Shaping a nanobody against 6-pyruvoyl-tetrahydropterin synthase

The surface that the nanobody covered on 6-pyruvoyl-tetrahydropterin synthase (COG0720) consisted of a helical stretch, the loop and short strand that followed it, and a few neighbouring loop residues. All structures and outcomes here came from a computational model, so they are plausible predictions that no experiment has checked.

Target sequence: MQTSAIRQIGFDAGHRVHGHESKCATFHGHRYTAEIYCKAIEGALDGLGRVIDFSVIKTKIGAWIDTHWDHAMVVWKNDPDLPHIKACTGFKPVFECDFNPTAENMAAFLLNHVCPSLLTNTGVIVHRIRLWETPNCYVEVDLC

Starting nanobody: EVQLVESGGGLVQAGGSLRLSCVASGISISNHILAWYRQPPGNERDWVATIGSRFIFYADSVKGRFTVSRDNAKNTLYLQMNSLEPEDTATYYCWDYNTDIWGQGTLVTVSS

Backbone model:
């Protein structure tokens, strides 16, 4: 039996998909919801019978999202409009990424980079990210 | 038993190159998220590079000089290090995120 603990983390972010032939090529925002699926590496529950304390997921992964993506623009590093976006005044720097910021690539970035960097030596891993762009549309990425 | 064993470290002059290997046994690493970390003498362990299913990520300090790769047939993770600088001196560790297992490390010393 394998037990997963799931935490939802909501954030508001702006982005665009550079080179898209529709309205997604225009800068716009979403209320994203990231579902973070954790499991213990050996299936072992903690001393209270949990995979992990849900507050730990919020403190580690939620804080990263709060710092870097929440109320931020997520923009491809080579987007030709990046200098104009950076010139705008605001409280948060643009999150400059090495990928076109589709929901697919954002979810994969969380799964492949953010979560592993935050969970070293914890005995738990994030094995799935589901990222909702709207209440009706999500992408899902898995380790397998 | 699952093990990761690094090799290929050594002494090299600035501007030189080294290739590190991390051989996995007891598991297949072909679909795993794998990373290189390094620990300079007297300092904390720093992230170097990560290879996943879709993306490869590098720390800014190594971008353009280091290349991470894997060979599934040999169950081996590689780190190609070019244009080495004295600041690259560290013990280099491989890490398998999926199992949370670390190798024992291999020492790289870059002399000026």

Residues are numbered sequentially along each chain, not by an antibody scheme. In the starting binder, F55 and F57 of CDR2 lay against the target's helix. In CDR3, W95 and Y97 met target P116, while D100 reached the backbone of target G123. Each variant was made from the running best, initially this design, and compared with it.

The first variant combined R to I at position 54 with Y to F at position 97, and was expected to hurt badly. Binder R54 had formed hydrogen bonds with target E104 and N105, and binder Y97 with the backbone of target V126. The variant could not be placed reliably, and this pair alone could not show which swap mattered.

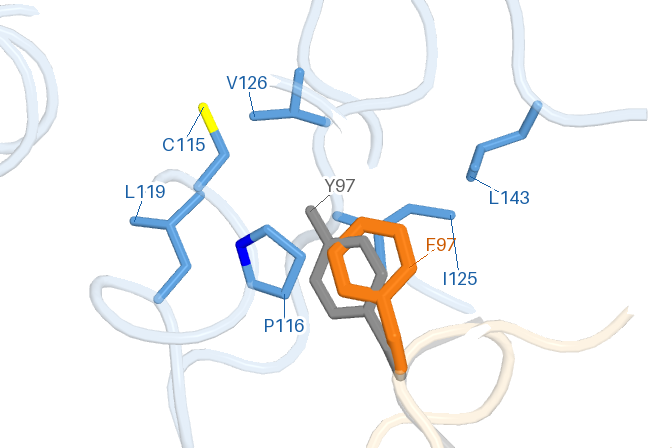
Y to F at position 97, with the old side chain gray, the new one orange and target residues, including P116, I125 and V126, blue. In every panel, a dashed line is a polar contact in that particular model; only those that persist from model to model count as bonds in the text.

Pairing Y to F at position 97 with D to E at position 100 was also expected to hurt greatly. Glutamate kept the charge but lengthened a side chain that had fitted beside target I41 and G123. No dependable pose emerged to reveal new contacts.

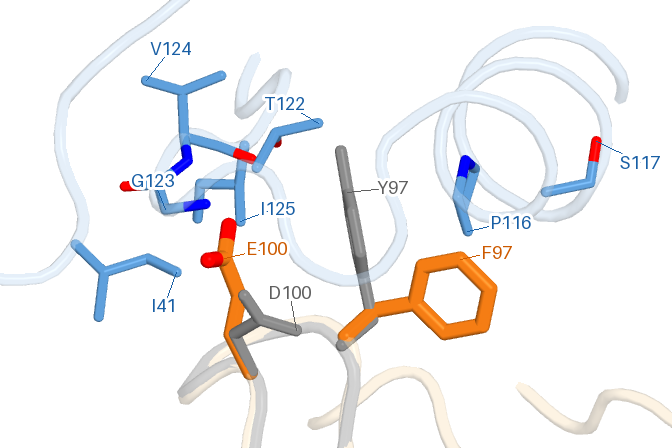
Y to F at position 97 and D to E at position 100, laid onto the earlier pose near target I41, P116 and G123.

A single swap, W to Y at position 95, was expected to hurt severely. The tryptophan had rested on target P116 and T120, whereas the tyrosine variant found no convincing placement. A smaller, more polar ring probably could not cover the same patch.

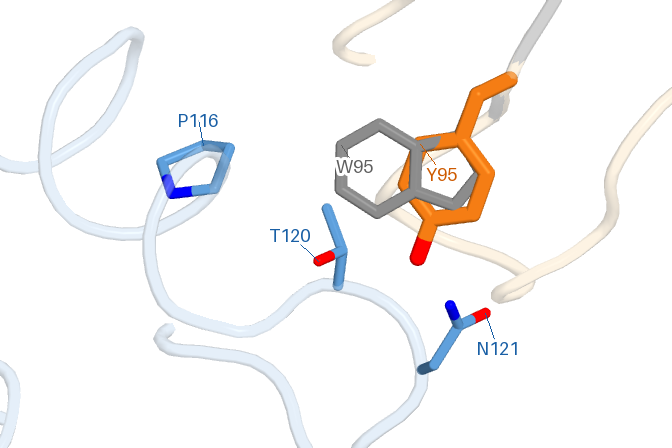
W to Y at position 95, superimposed on the earlier pose beside target P116, T120 and N121.

With F to W at position 55 and W to Y at position 95 together, the change was again expected to hurt badly. Binder F55 had touched target F99, N105 and A108, but the new arrangement was uncertain. Since the swap at 95 was damaging alone, this showed only that a larger ring at 55 did not rescue it.

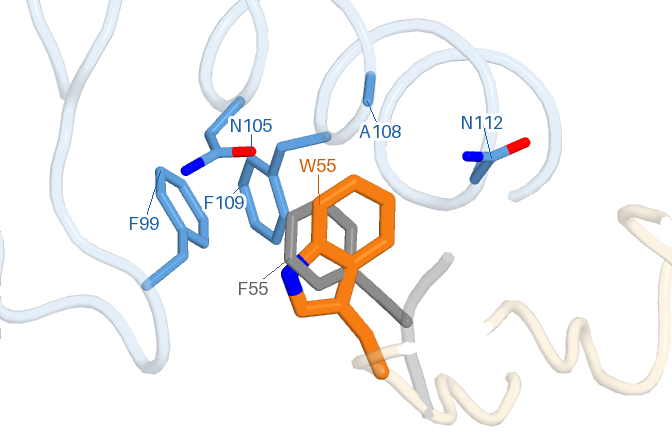
F to W at position 55, with target F99, N105 and A108.

F to P at position 55 was expected to hurt. Proline only grazed target A108 and N112, and binder S53 and R54 lost their hydrogen bonds to target N112 and E104, respectively. Removing the aromatic ring and constraining the backbone probably unsettled CDR2, outweighing new contacts between binder D100 and target N121 and T122.

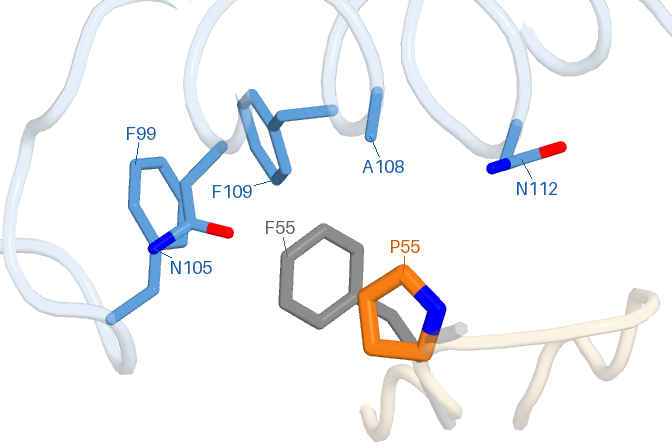
F to P at position 55, with target F99, A108 and N112.

On its own, Y to F at position 97 was expected to hurt greatly. The tyrosine had lain against target P116, I125 and L143 while bonding to the V126 backbone. Removing just its hydroxyl left no reliable pose, suggesting that this hydrogen bond anchored CDR3. This swap could account for both earlier results that included it.

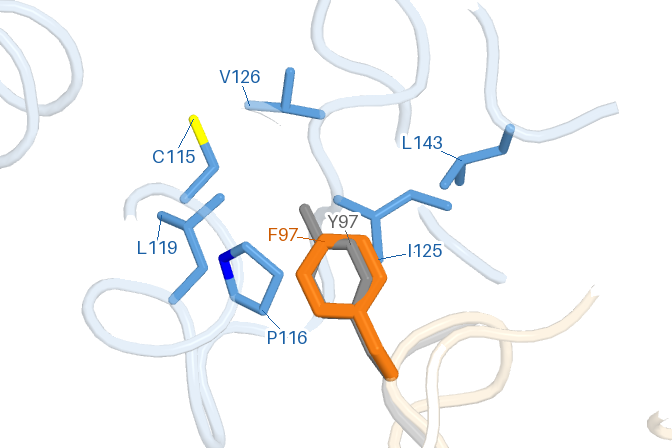
Y to F at position 97, laid onto the earlier pose among target P116, I125, V126 and L143.

The next variant carried Y to L at position 97 and D to Y at position 100, a combination expected to hurt severely. Leucine offered no side-chain hydrogen bond for target V126, and tyrosine added bulk where aspartate had met target I41. Without a trustworthy pose, both remained possible causes.

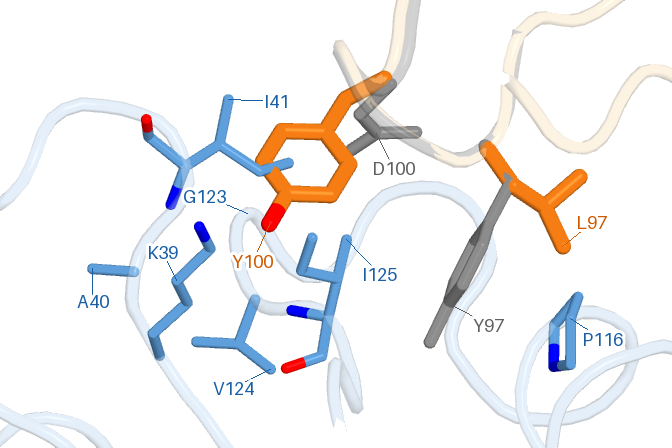
Y to L at position 97 and D to Y at position 100, overlaid on the earlier pose near target I41, P116 and I125.

D to S at position 100 was expected to make little difference, and was not kept. Serine still touched target I41 but lost the hydrogen bond to target G123. Apparently neither that bond nor the negative charge was essential in this design.

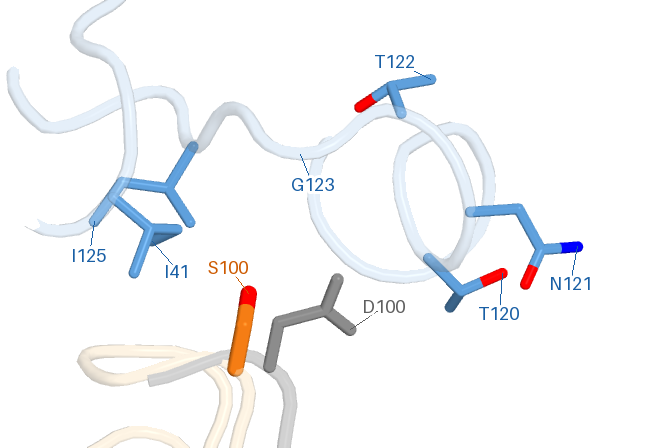
D to S at position 100, with target I41 and G123.

Together, R to N at position 54 and Y to F at position 97 were expected to hurt badly. No settled pose replaced the old contacts with target E104, N105 and V126. The missing hydroxyl at 97 was explanation enough, so little could be learned about asparagine at 54.

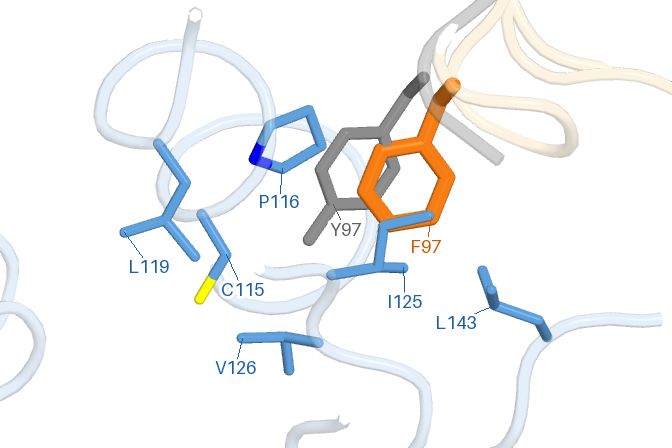
Y to F at position 97, beside target P116, L119 and V126.

N to Q at position 98 was expected to help, and this variant became the running best. Asparagine had only skimmed target I41, I125 and L143, while glutamine, longer by one methylene, settled against L143. Binder D100 also gained contact with target N121 and a hydrogen bond to the T122 backbone. These gains seemed to outweigh the lost bond from binder S53 to target N112 and the lost contact of binder R54 with target A108.

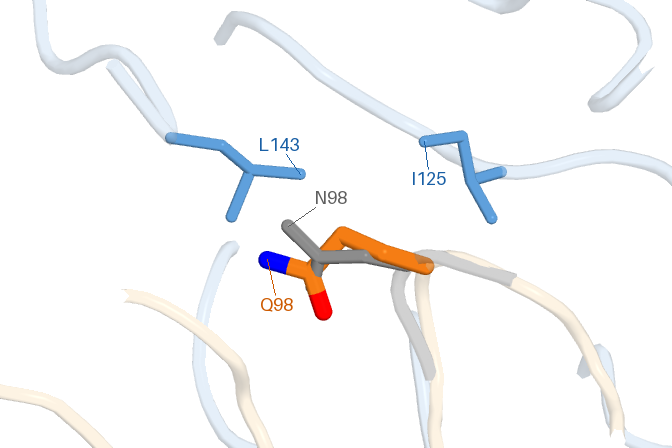
N to Q at position 98, with target I125 and L143.

On that background, Y to W at position 97 with T to G at position 99 was expected to hurt greatly. Tryptophan spread over target C115, P116, L119, I125 and V126 but made no hydrogen bond to V126. Binder D100 lost its recent gains, and binder Y37 left target T120. Position 99 hardly met the target with either residue, though glycine may have loosened the loop. The swaps were not separated, but the result fitted a need for the tyrosine hydroxyl.

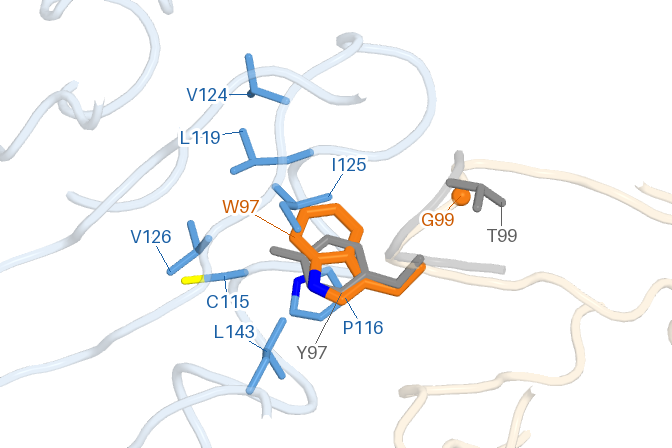
Y to W at position 97 and T to G at position 99, with target C115, P116, L119 and V126.

I to R at position 33 was expected to hurt severely. Isoleucine had nestled among target N112, P116 and L143. With arginine, the binder adopted a different pose, bonding to the backbone of target D142. The original, partly nonpolar site probably could not house a long, charged side chain.

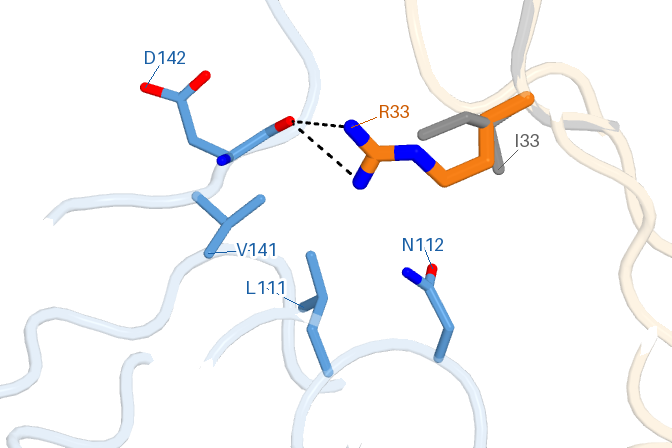
I to R at position 33, with the old binder laid onto the new pose near target N112 and D142.

Swapping G to W at position 52 was likewise expected to hurt badly. Glycine had scarcely reached target N112, whereas tryptophan pressed against N112 and L143. The added contacts did not explain the result, although crowding or backbone strain was possible.

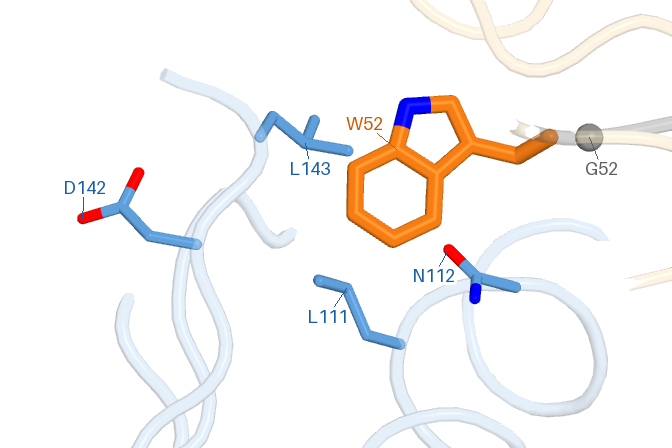
G to W at position 52, with target N112 and L143.

N to K at position 31 and G to S at position 52 were jointly expected to help, and both entered the running best. Position 31 remained at the fringe of target L143, but serine touched target N112 and formed a hydrogen bond with it. Binder R54 regained target A108, and binder F55 reached target N112. A small polar group suited the exposed chemistry of an asparagine amide, making serine the likelier contributor, though neither swap was tested alone.

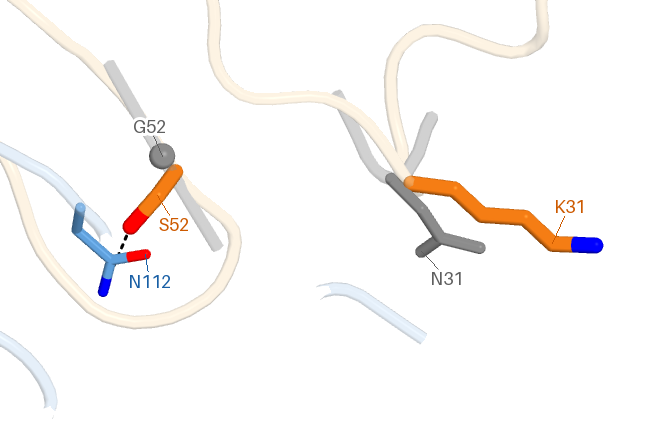
G to S at position 52 and N to K at position 31, with target N112.

Next came R to E at position 54 and Q to H at position 98, which together were expected to help and were carried forward. Arginine's contacts with target N105 and A108 disappeared, and glutamate found no lasting partner. Histidine leaned on target I125 where glutamine had met L143, while binder F57 gained target N112 and binder Y97 gained target L119. Better seating of the rings may have mattered, but the benefit could not be assigned to either swap.

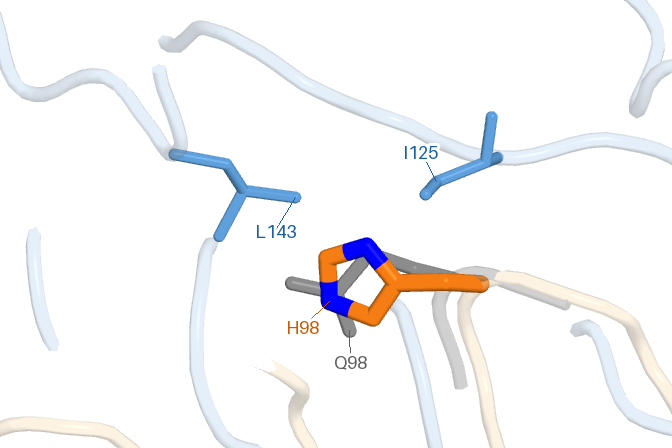
Q to H at position 98, with target I125 and L143.

Combining I to V at position 33 with H to Q at position 98 was expected to hurt, so neither was kept. Valine retained target P116 but no longer reached N112 or L143, and glutamine traded target I125 for L143. Binder Y97 gained target L143, while binder F55 lost target N112. Looser packing around N112, the loss of histidine, or both could have been responsible.

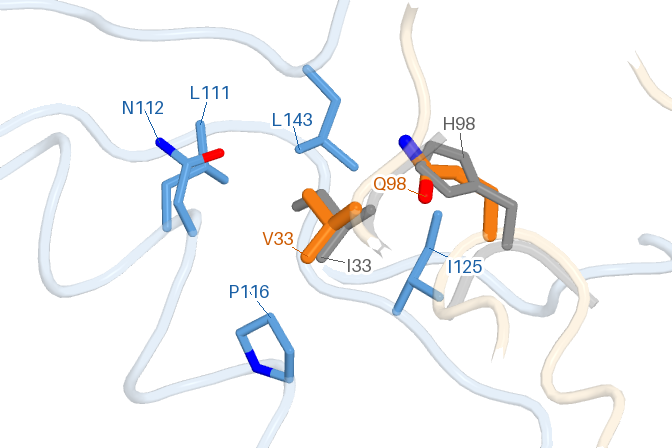
I to V at position 33 and H to Q at position 98, with target N112, P116, I125 and L143.

The best design overall carried K31, S52, E54 and H98 as its changes from the start. Together they were expected to help greatly, and the interface was predicted with confidence.

Final nanobody: EVQLVESGGGLVQAGGSLRLSCVASGISISKHILAWYRQPPGNERDWVATISSEFIFYADSVKGRFTVSRDNAKNTLYLQMNSLEPEDTATYYCWDYHTDIWGQGTLVTVSS

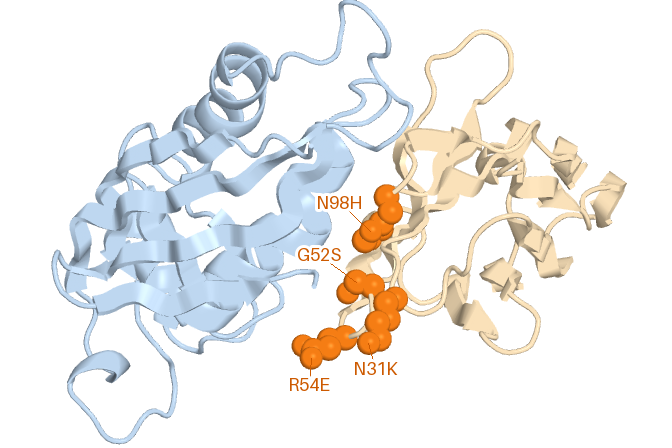
The whole final complex, with the target pale blue, the binder pale orange and side chains that differ from the start as orange spheres.

Against this target, the predictions favored a binder that surrounded target P116 with I33, W95 and Y97. The clearest needs were tryptophan's broad ring at 95 and a tyrosine at 97 able to bond to the backbone of target V126. Along the helix, binder F55 and F57 supplied aromatic packing, and a small polar residue at 52 appeared to suit target N112. Binder Y37, W47 and W102 added framework contacts, and binder K63 formed a salt bridge with target D98, but these, like F57, were never varied.

The edges allowed more freedom. The predictions favored glutamine over asparagine at 98, and then histidine there in company with glutamate at 54, while serine could stand in for aspartate at 100 in the starting design. They argued against removing the hydroxyl at 97, shrinking the ring at 95, or placing proline at 55, arginine at 33 or tryptophan at 52.